User: How does a small helical binder cover the exposed aromatic and aliphatic side chains of a SnoaL-like domain protein while also satisfying the charges and backbone groups among them?

The target sequence: MTNRDLTLCFIERFCAGDVEGLVSILAENLQFRGPFHQFESREGYLTCLRHDPPVPSQFQVVSITESEDQVAVFFEYQKSNESVLIAQLFKCFDNQITEILLVFDGRGFVPD

The starting minibinder, 77 residues long: QPPARLSPATLRQVRADLDSGSALGRVQRQARFFLGGMSEVIARRVAARYARRMNLSEESYEELAEILRDYFRAAAQ

Model: All structures and binding outcomes here are computed predictions, with no experimental measurement behind them. At the start, binder L35, in the loop between helices 2 and 3, lies against target Y77, I86 and F104. Helix 3 covers target F36 and F109, while the backbone of binder residues 37 to 39 hydrogen bonds to target D52.

User: What happens with A23P and F33L in helix 2?

Model: A23 has no stable contact, and F33 rests against target E82. This variant ranks higher and becomes the working design. P23 meets target P111, while L33 touches target E82, S83 and F109. Leucine may fit here more easily than a ring, though either substitution could be responsible.

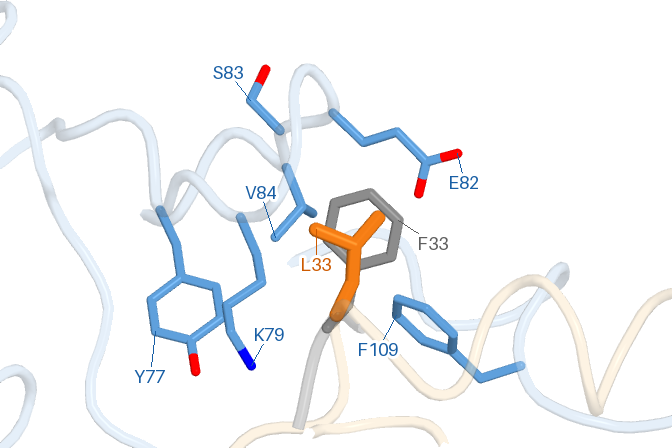
F33L near target E82, S83 and F109, with the old side chain gray, the new one orange and target residues blue. Here and below, any dashes link polar atoms that lie close in one sampled model; the description keeps to bonds found in a majority of the models.

User: And R32L, F34W and M38E?

Model: R32 grazes target K79, S80 and E82, loop residue F34 touches target F109, and M38 sits among target F36, F104 and F109. The calculation strongly disfavors the variant and finds no reliable pose. Placing a carboxylate among aromatic rings is a plausible cost.

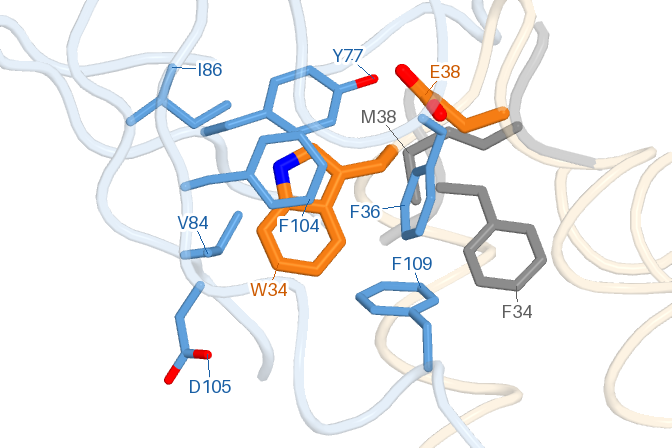
M38E and F34W with target F36, F104 and F109.

User: What about F34Y, S39P and R69K?

Model: F34 contacts target F109, the S39 backbone bonds to target D52, and R69 in helix 4 bonds to the backbone of target H51. The variant ranks far lower, with no dependable placement. Proline lacks an amide hydrogen, so it may disrupt the backbone's hold on that aspartate.

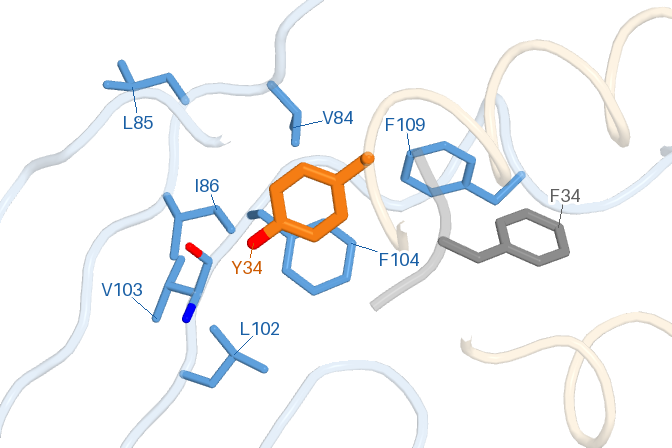
F34Y overlaid on the working design's pose, near target F104 and F109.

User: How do M38F and E40N fare, early in helix 3?

Model: M38 occupies the target's aromatic cluster, and E40 hydrogen bonds to target H51. This is a much poorer predicted binder, without a settled pose. A rigid ring may not fit where flexible methionine does, and asparagine may fall short of the histidine.

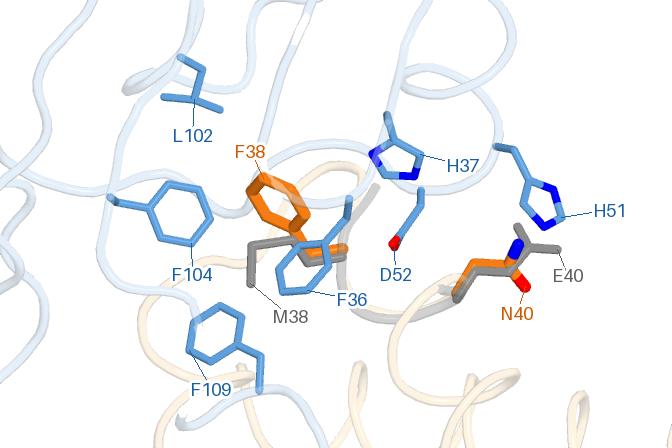
M38F and E40N with target F36, H51, F104 and F109.

User: What do R29K, E40K and R69I do?

Model: R29 has no lasting contact, while E40 and R69 both hydrogen bond to target H51. The variant ranks lower and its placement is uncertain. Changing both partners of that histidine could explain the drop.

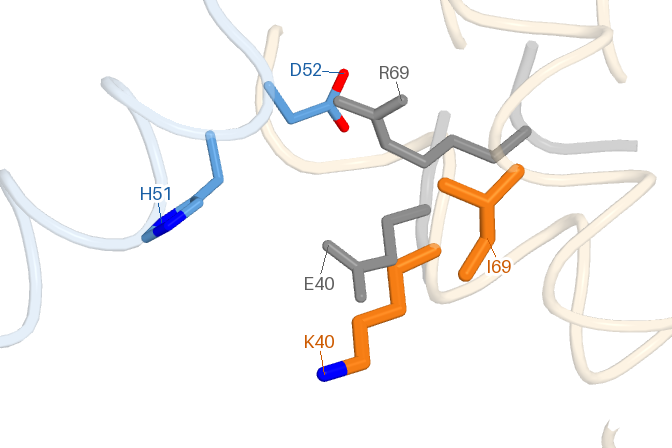
E40K and R69I beside target H51 and D52.

User: Suppose the substitutions are F34Y, G36R and R73V?

Model: F34 touches target F109, loop residue G36 skims target F14 and the stretch around P53, and R73 forms a salt bridge with target D52. The variant is heavily disfavored, and no clear pose emerges. Arginine probably needs more room than the glycine position offers.

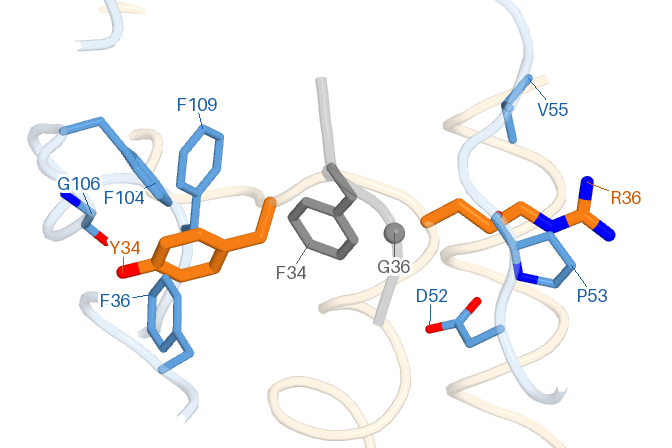
F34Y and G36R overlaid on the working design's pose, near target D52, P53 and F109.

User: And Q30R, M38E and S39A?

Model: Q30 lies against target F109, M38 fills the aromatic cluster, and S39 bonds through its backbone to target D52. This combination ranks much lower and cannot be placed reliably. Alanine can still make a backbone bond, so burying glutamate is again a likelier cause.

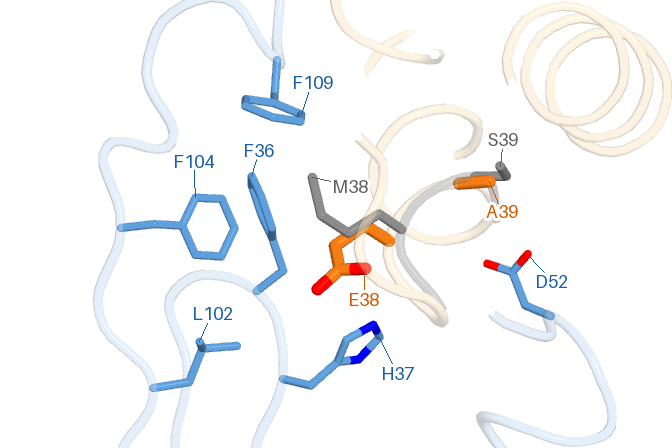
M38E and S39A with target F36, D52 and F104.

User: What follows from P23M and F34L?

Model: P23 touches target P111, and F34 touches target F109. The result is a poorer predicted binder. M23 has no stable partner, while L34 meets target V55 and makes a backbone hydrogen bond to target Y77. Binder M38 loses target F104, suggesting that the loop and its neighbors settle differently.

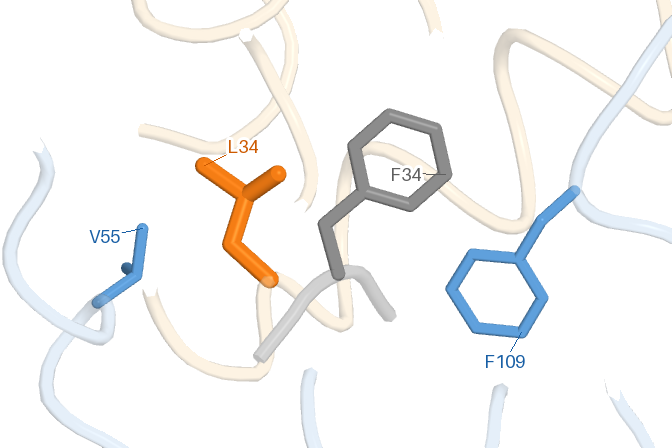
F34L with target V55 and F109.

User: How about L33K, R49M and A76L?

Model: L33 contacts target E82, S83 and F109, R49 bonds to the backbone of target P111, and the A76 backbone bonds to target K79. The calculation ranks this far lower, leaving the pose unresolved. Despite the nearby glutamate, position 33 may need nonpolar packing more than a positive charge.

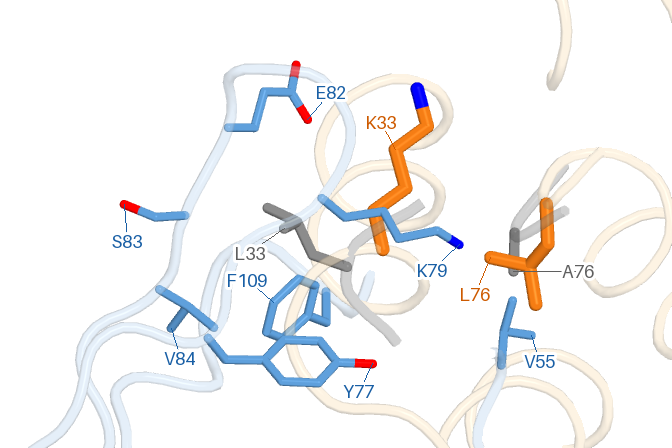
L33K and A76L overlaid on the working design's pose, near target K79, E82 and F109.

User: What if helix 3 takes I42V, R45L and R49M?

Model: I42 and R45 rest on target F36, and R49 on target P111. Predicted binding is much poorer, with no trustworthy pose. Shorter side chains and the loss of R49's hydrogen bond may together loosen this helix face.

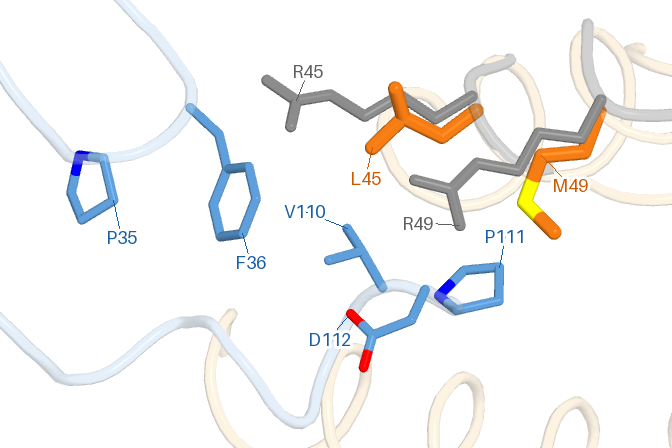
R49M and R45L overlaid on the working design's pose, near target F36 and P111.

User: And L33Y with R73N?

Model: L33 lies along the target strand at E82 and S83, while R73 pairs with target D52. The pair is strongly disfavored by the calculation, which gives no firm placement. Tyrosine may be too bulky against the strand, although its effect cannot be separated from the lost charge.

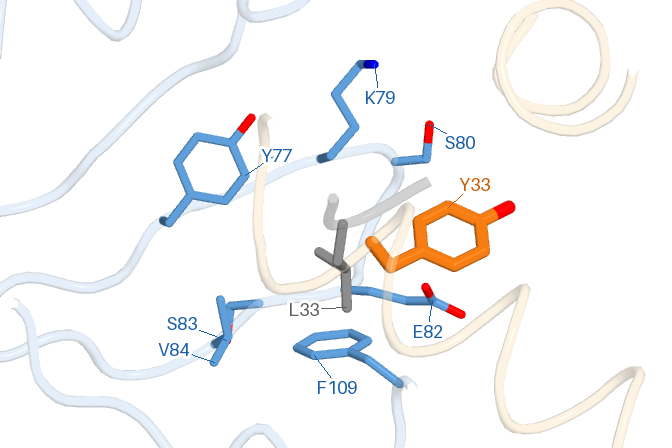
L33Y overlaid on the working design's pose, near target E82, S83 and V84.

User: What comes of R32H, G36L and A76S?

Model: R32 and G36 only brush the target, and the A76 backbone bonds to target K79. The variant falls far below the working design, without a reliable pose. Light contact at a glycine need not mean spare room, and leucine may crowd the loop.

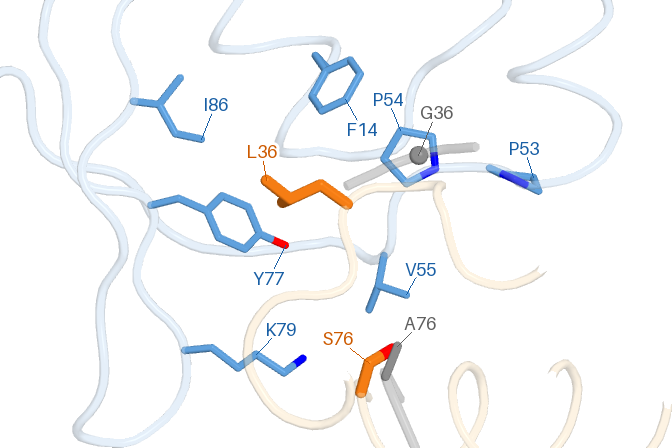
G36L and A76S with target F14, P53, V55 and K79.

User: What about R29D and G36N?

Model: R29 lacks a steady partner, and G36 lies close to target D52, P53 and P54. This also ranks far lower, with its pose undetermined. Each replacement of G36 has accompanied a large drop, suggesting that glycine's small size or backbone freedom matters, though it never changes alone.

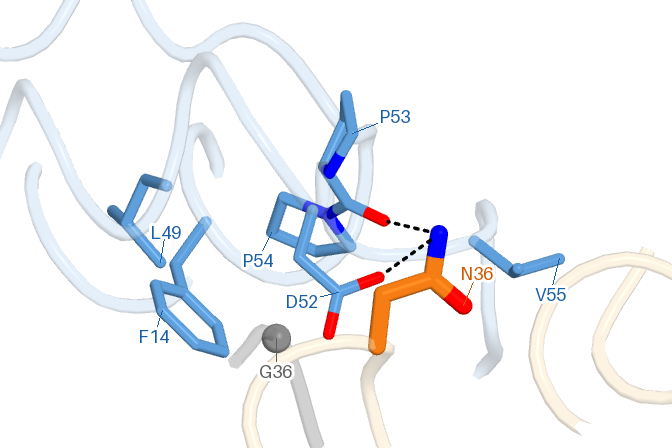
G36N with target F14, D52, P53 and P54.

User: How do Q30R, V46W and R49W fare?

Model: Q30 touches target F109, while V46 and R49 in helix 3 touch target P111. This variant is a far better predicted binder and becomes the working design. R30 keeps the F109 contact and adds a salt bridge to target E82. W46 covers target V110 and P111 and hydrogen bonds to the backbone of target F109. W49 lies against target P111, which binder P23 and V27 no longer touch.

Tryptophan offers a broad face for proline and valine, plus an NH for a backbone carbonyl, which likely suits this end of the target. The gain belongs to the substitutions as a group.

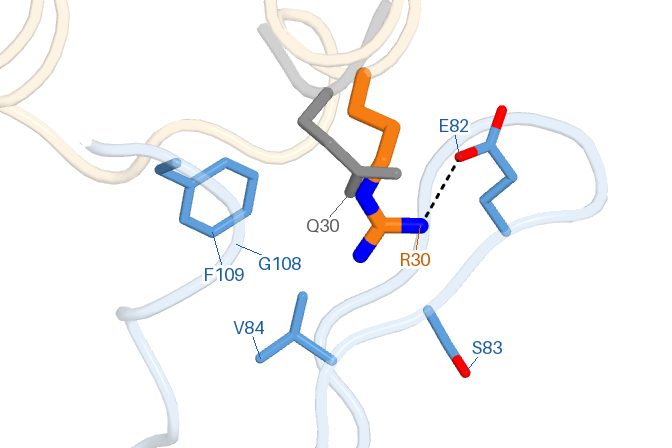
Q30R with target E82 and F109.

User: From there, what do V27S, L33F and W46L do?

Model: V27 touches target F109, L33 spans target E82 to V84, and W46 engages target F109 to P111. The calculation strongly disfavors the change. S27 bonds to the backbone of target G108, F33 moves to target K79, and L46 retains only target P111. Binder F34 also loses target F109, and binder L35 loses target F14, so disturbed hydrophobic packing probably outweighs the new bonds.

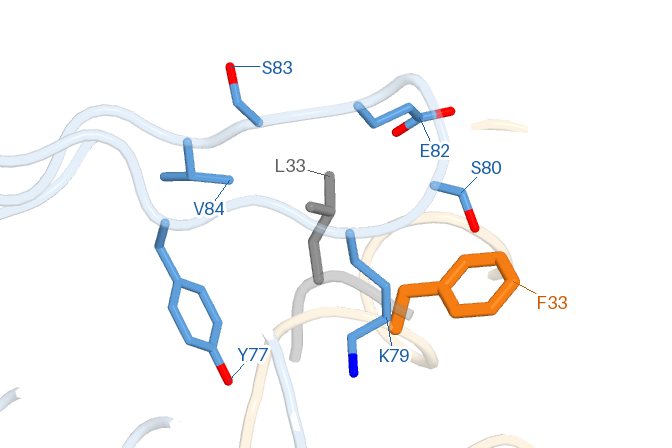
L33F with target K79, E82, S83 and V84.

User: And V27Q, E40K and Q77D?

Model: V27 rests on target F109, E40 hydrogen bonds to target H51, and terminal Q77 grazes target V55. The variant ranks much lower. Q27 bonds to the backbone of target R107 and V110, but K40 merely brushes target D52, and D77 has no stable contact. Lysine may be a poor partner for the histidine, and a polar residue at 27 may shift helix 2.

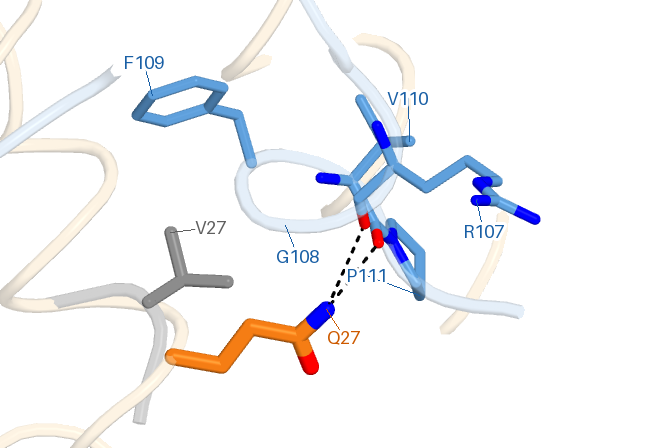
V27Q with target R107, G108, F109 and V110.

User: What happens with E40S and I67A?

Model: E40 bonds to target H51 and, through its backbone, to target D52. I67 in helix 4 has no steady target contact. This is a far poorer predicted binder with no dependable pose. Serine may be too short to reach the histidine, and trimming isoleucine could weaken the binder's own core.

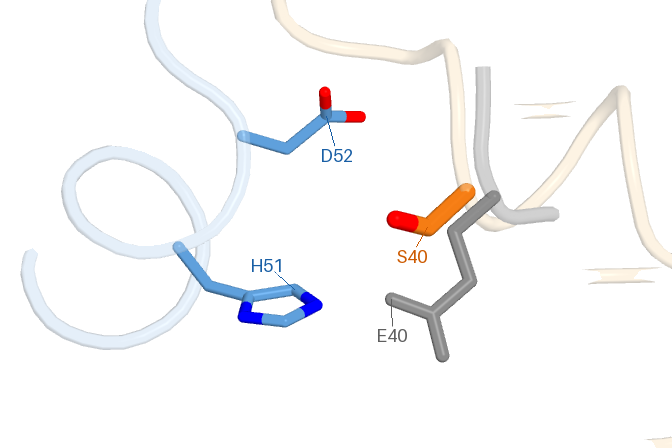
E40S beside target H51 and D52.

User: How about R32K and R45Y?

Model: R32 touches target K79 and forms a salt bridge with target E82, while R45 contacts target V110. The ranking is essentially unchanged, so the working design stays. K32 keeps the K79 contact without the salt bridge, and Y45 reaches target F36 as well as V110. Either both positions are tolerant, or a loss and a gain cancel.

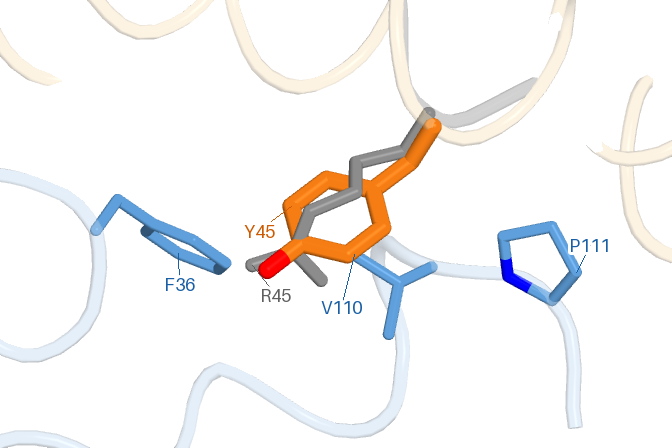
R45Y with target F36, V110 and P111.

User: And S39Y, R73H and Q77V?

Model: The S39 backbone and R73 side chain both engage target D52, and Q77 skims target V55. The variant ranks about level and is not carried forward. Y39 keeps the backbone bond and lies against target D52 and V55. H73 loses the salt bridge, and V77 has no lasting contact. Binder R69 now pairs with target D52, which may compensate.

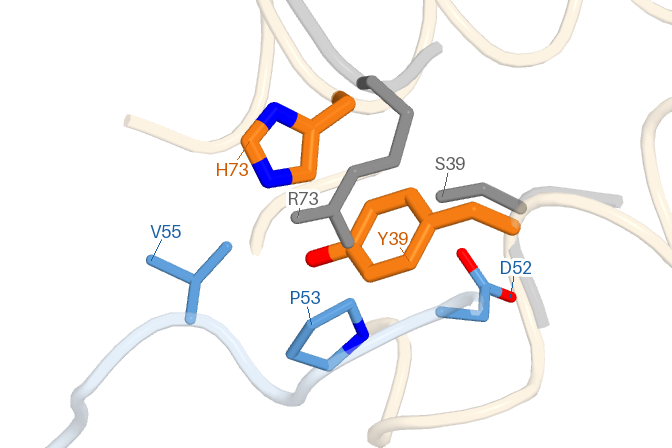
S39Y and R73H with target D52, P53 and V55.

User: Which design is best overall, and what does this target want from a binder?

Model: The best carries A23P, Q30R, F33L, V46W and R49W. It ranks far above the start, with a confidently predicted interface.

Its sequence: QPPARLSPATLRQVRADLDSGSPLGRVQRRARLFLGGMSEVIARRWAAWYARRMNLSEESYEELAEILRDYFRAAAQ

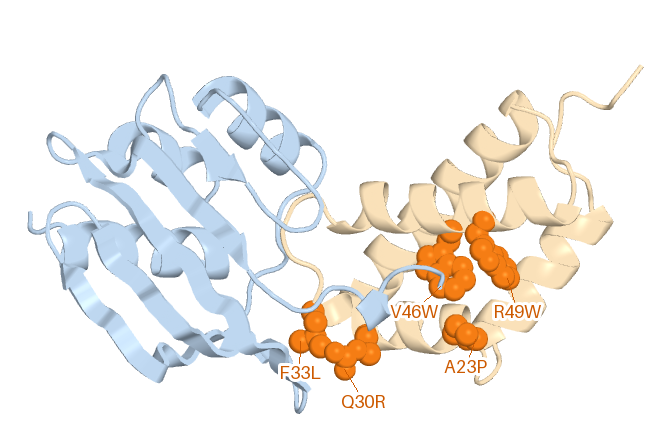
The final complex, with the target pale blue, the binder pale orange and side chains that differ from the start as orange spheres.

The predictions favor a hydrophobic center: binder L35 against target F14, Y77, I86, L102 and F104, flexible M38 among target F36, F104 and F109, and binder V27, F34 and I42 around F109. Beside it, they favor glycine at binder position 36, backbone bonds from positions 37 to 40 to target D52, and glutamate at 40 for target H51. At the edges, they favor leucine at 33 along the target strand, arginine at 30 near target E82, and tryptophans at 46 and 49 over target P111.

Binder positions 32, 39, 45, 73 and 77 accept at least some change. Disfavored variants include those with a side chain at 36, charge or a ring at 33 or 38, proline at 39, a polar residue at 27, or a replacement for F34, E40 or W46. Since substitutions always come in groups, each of these preferences remains an inference.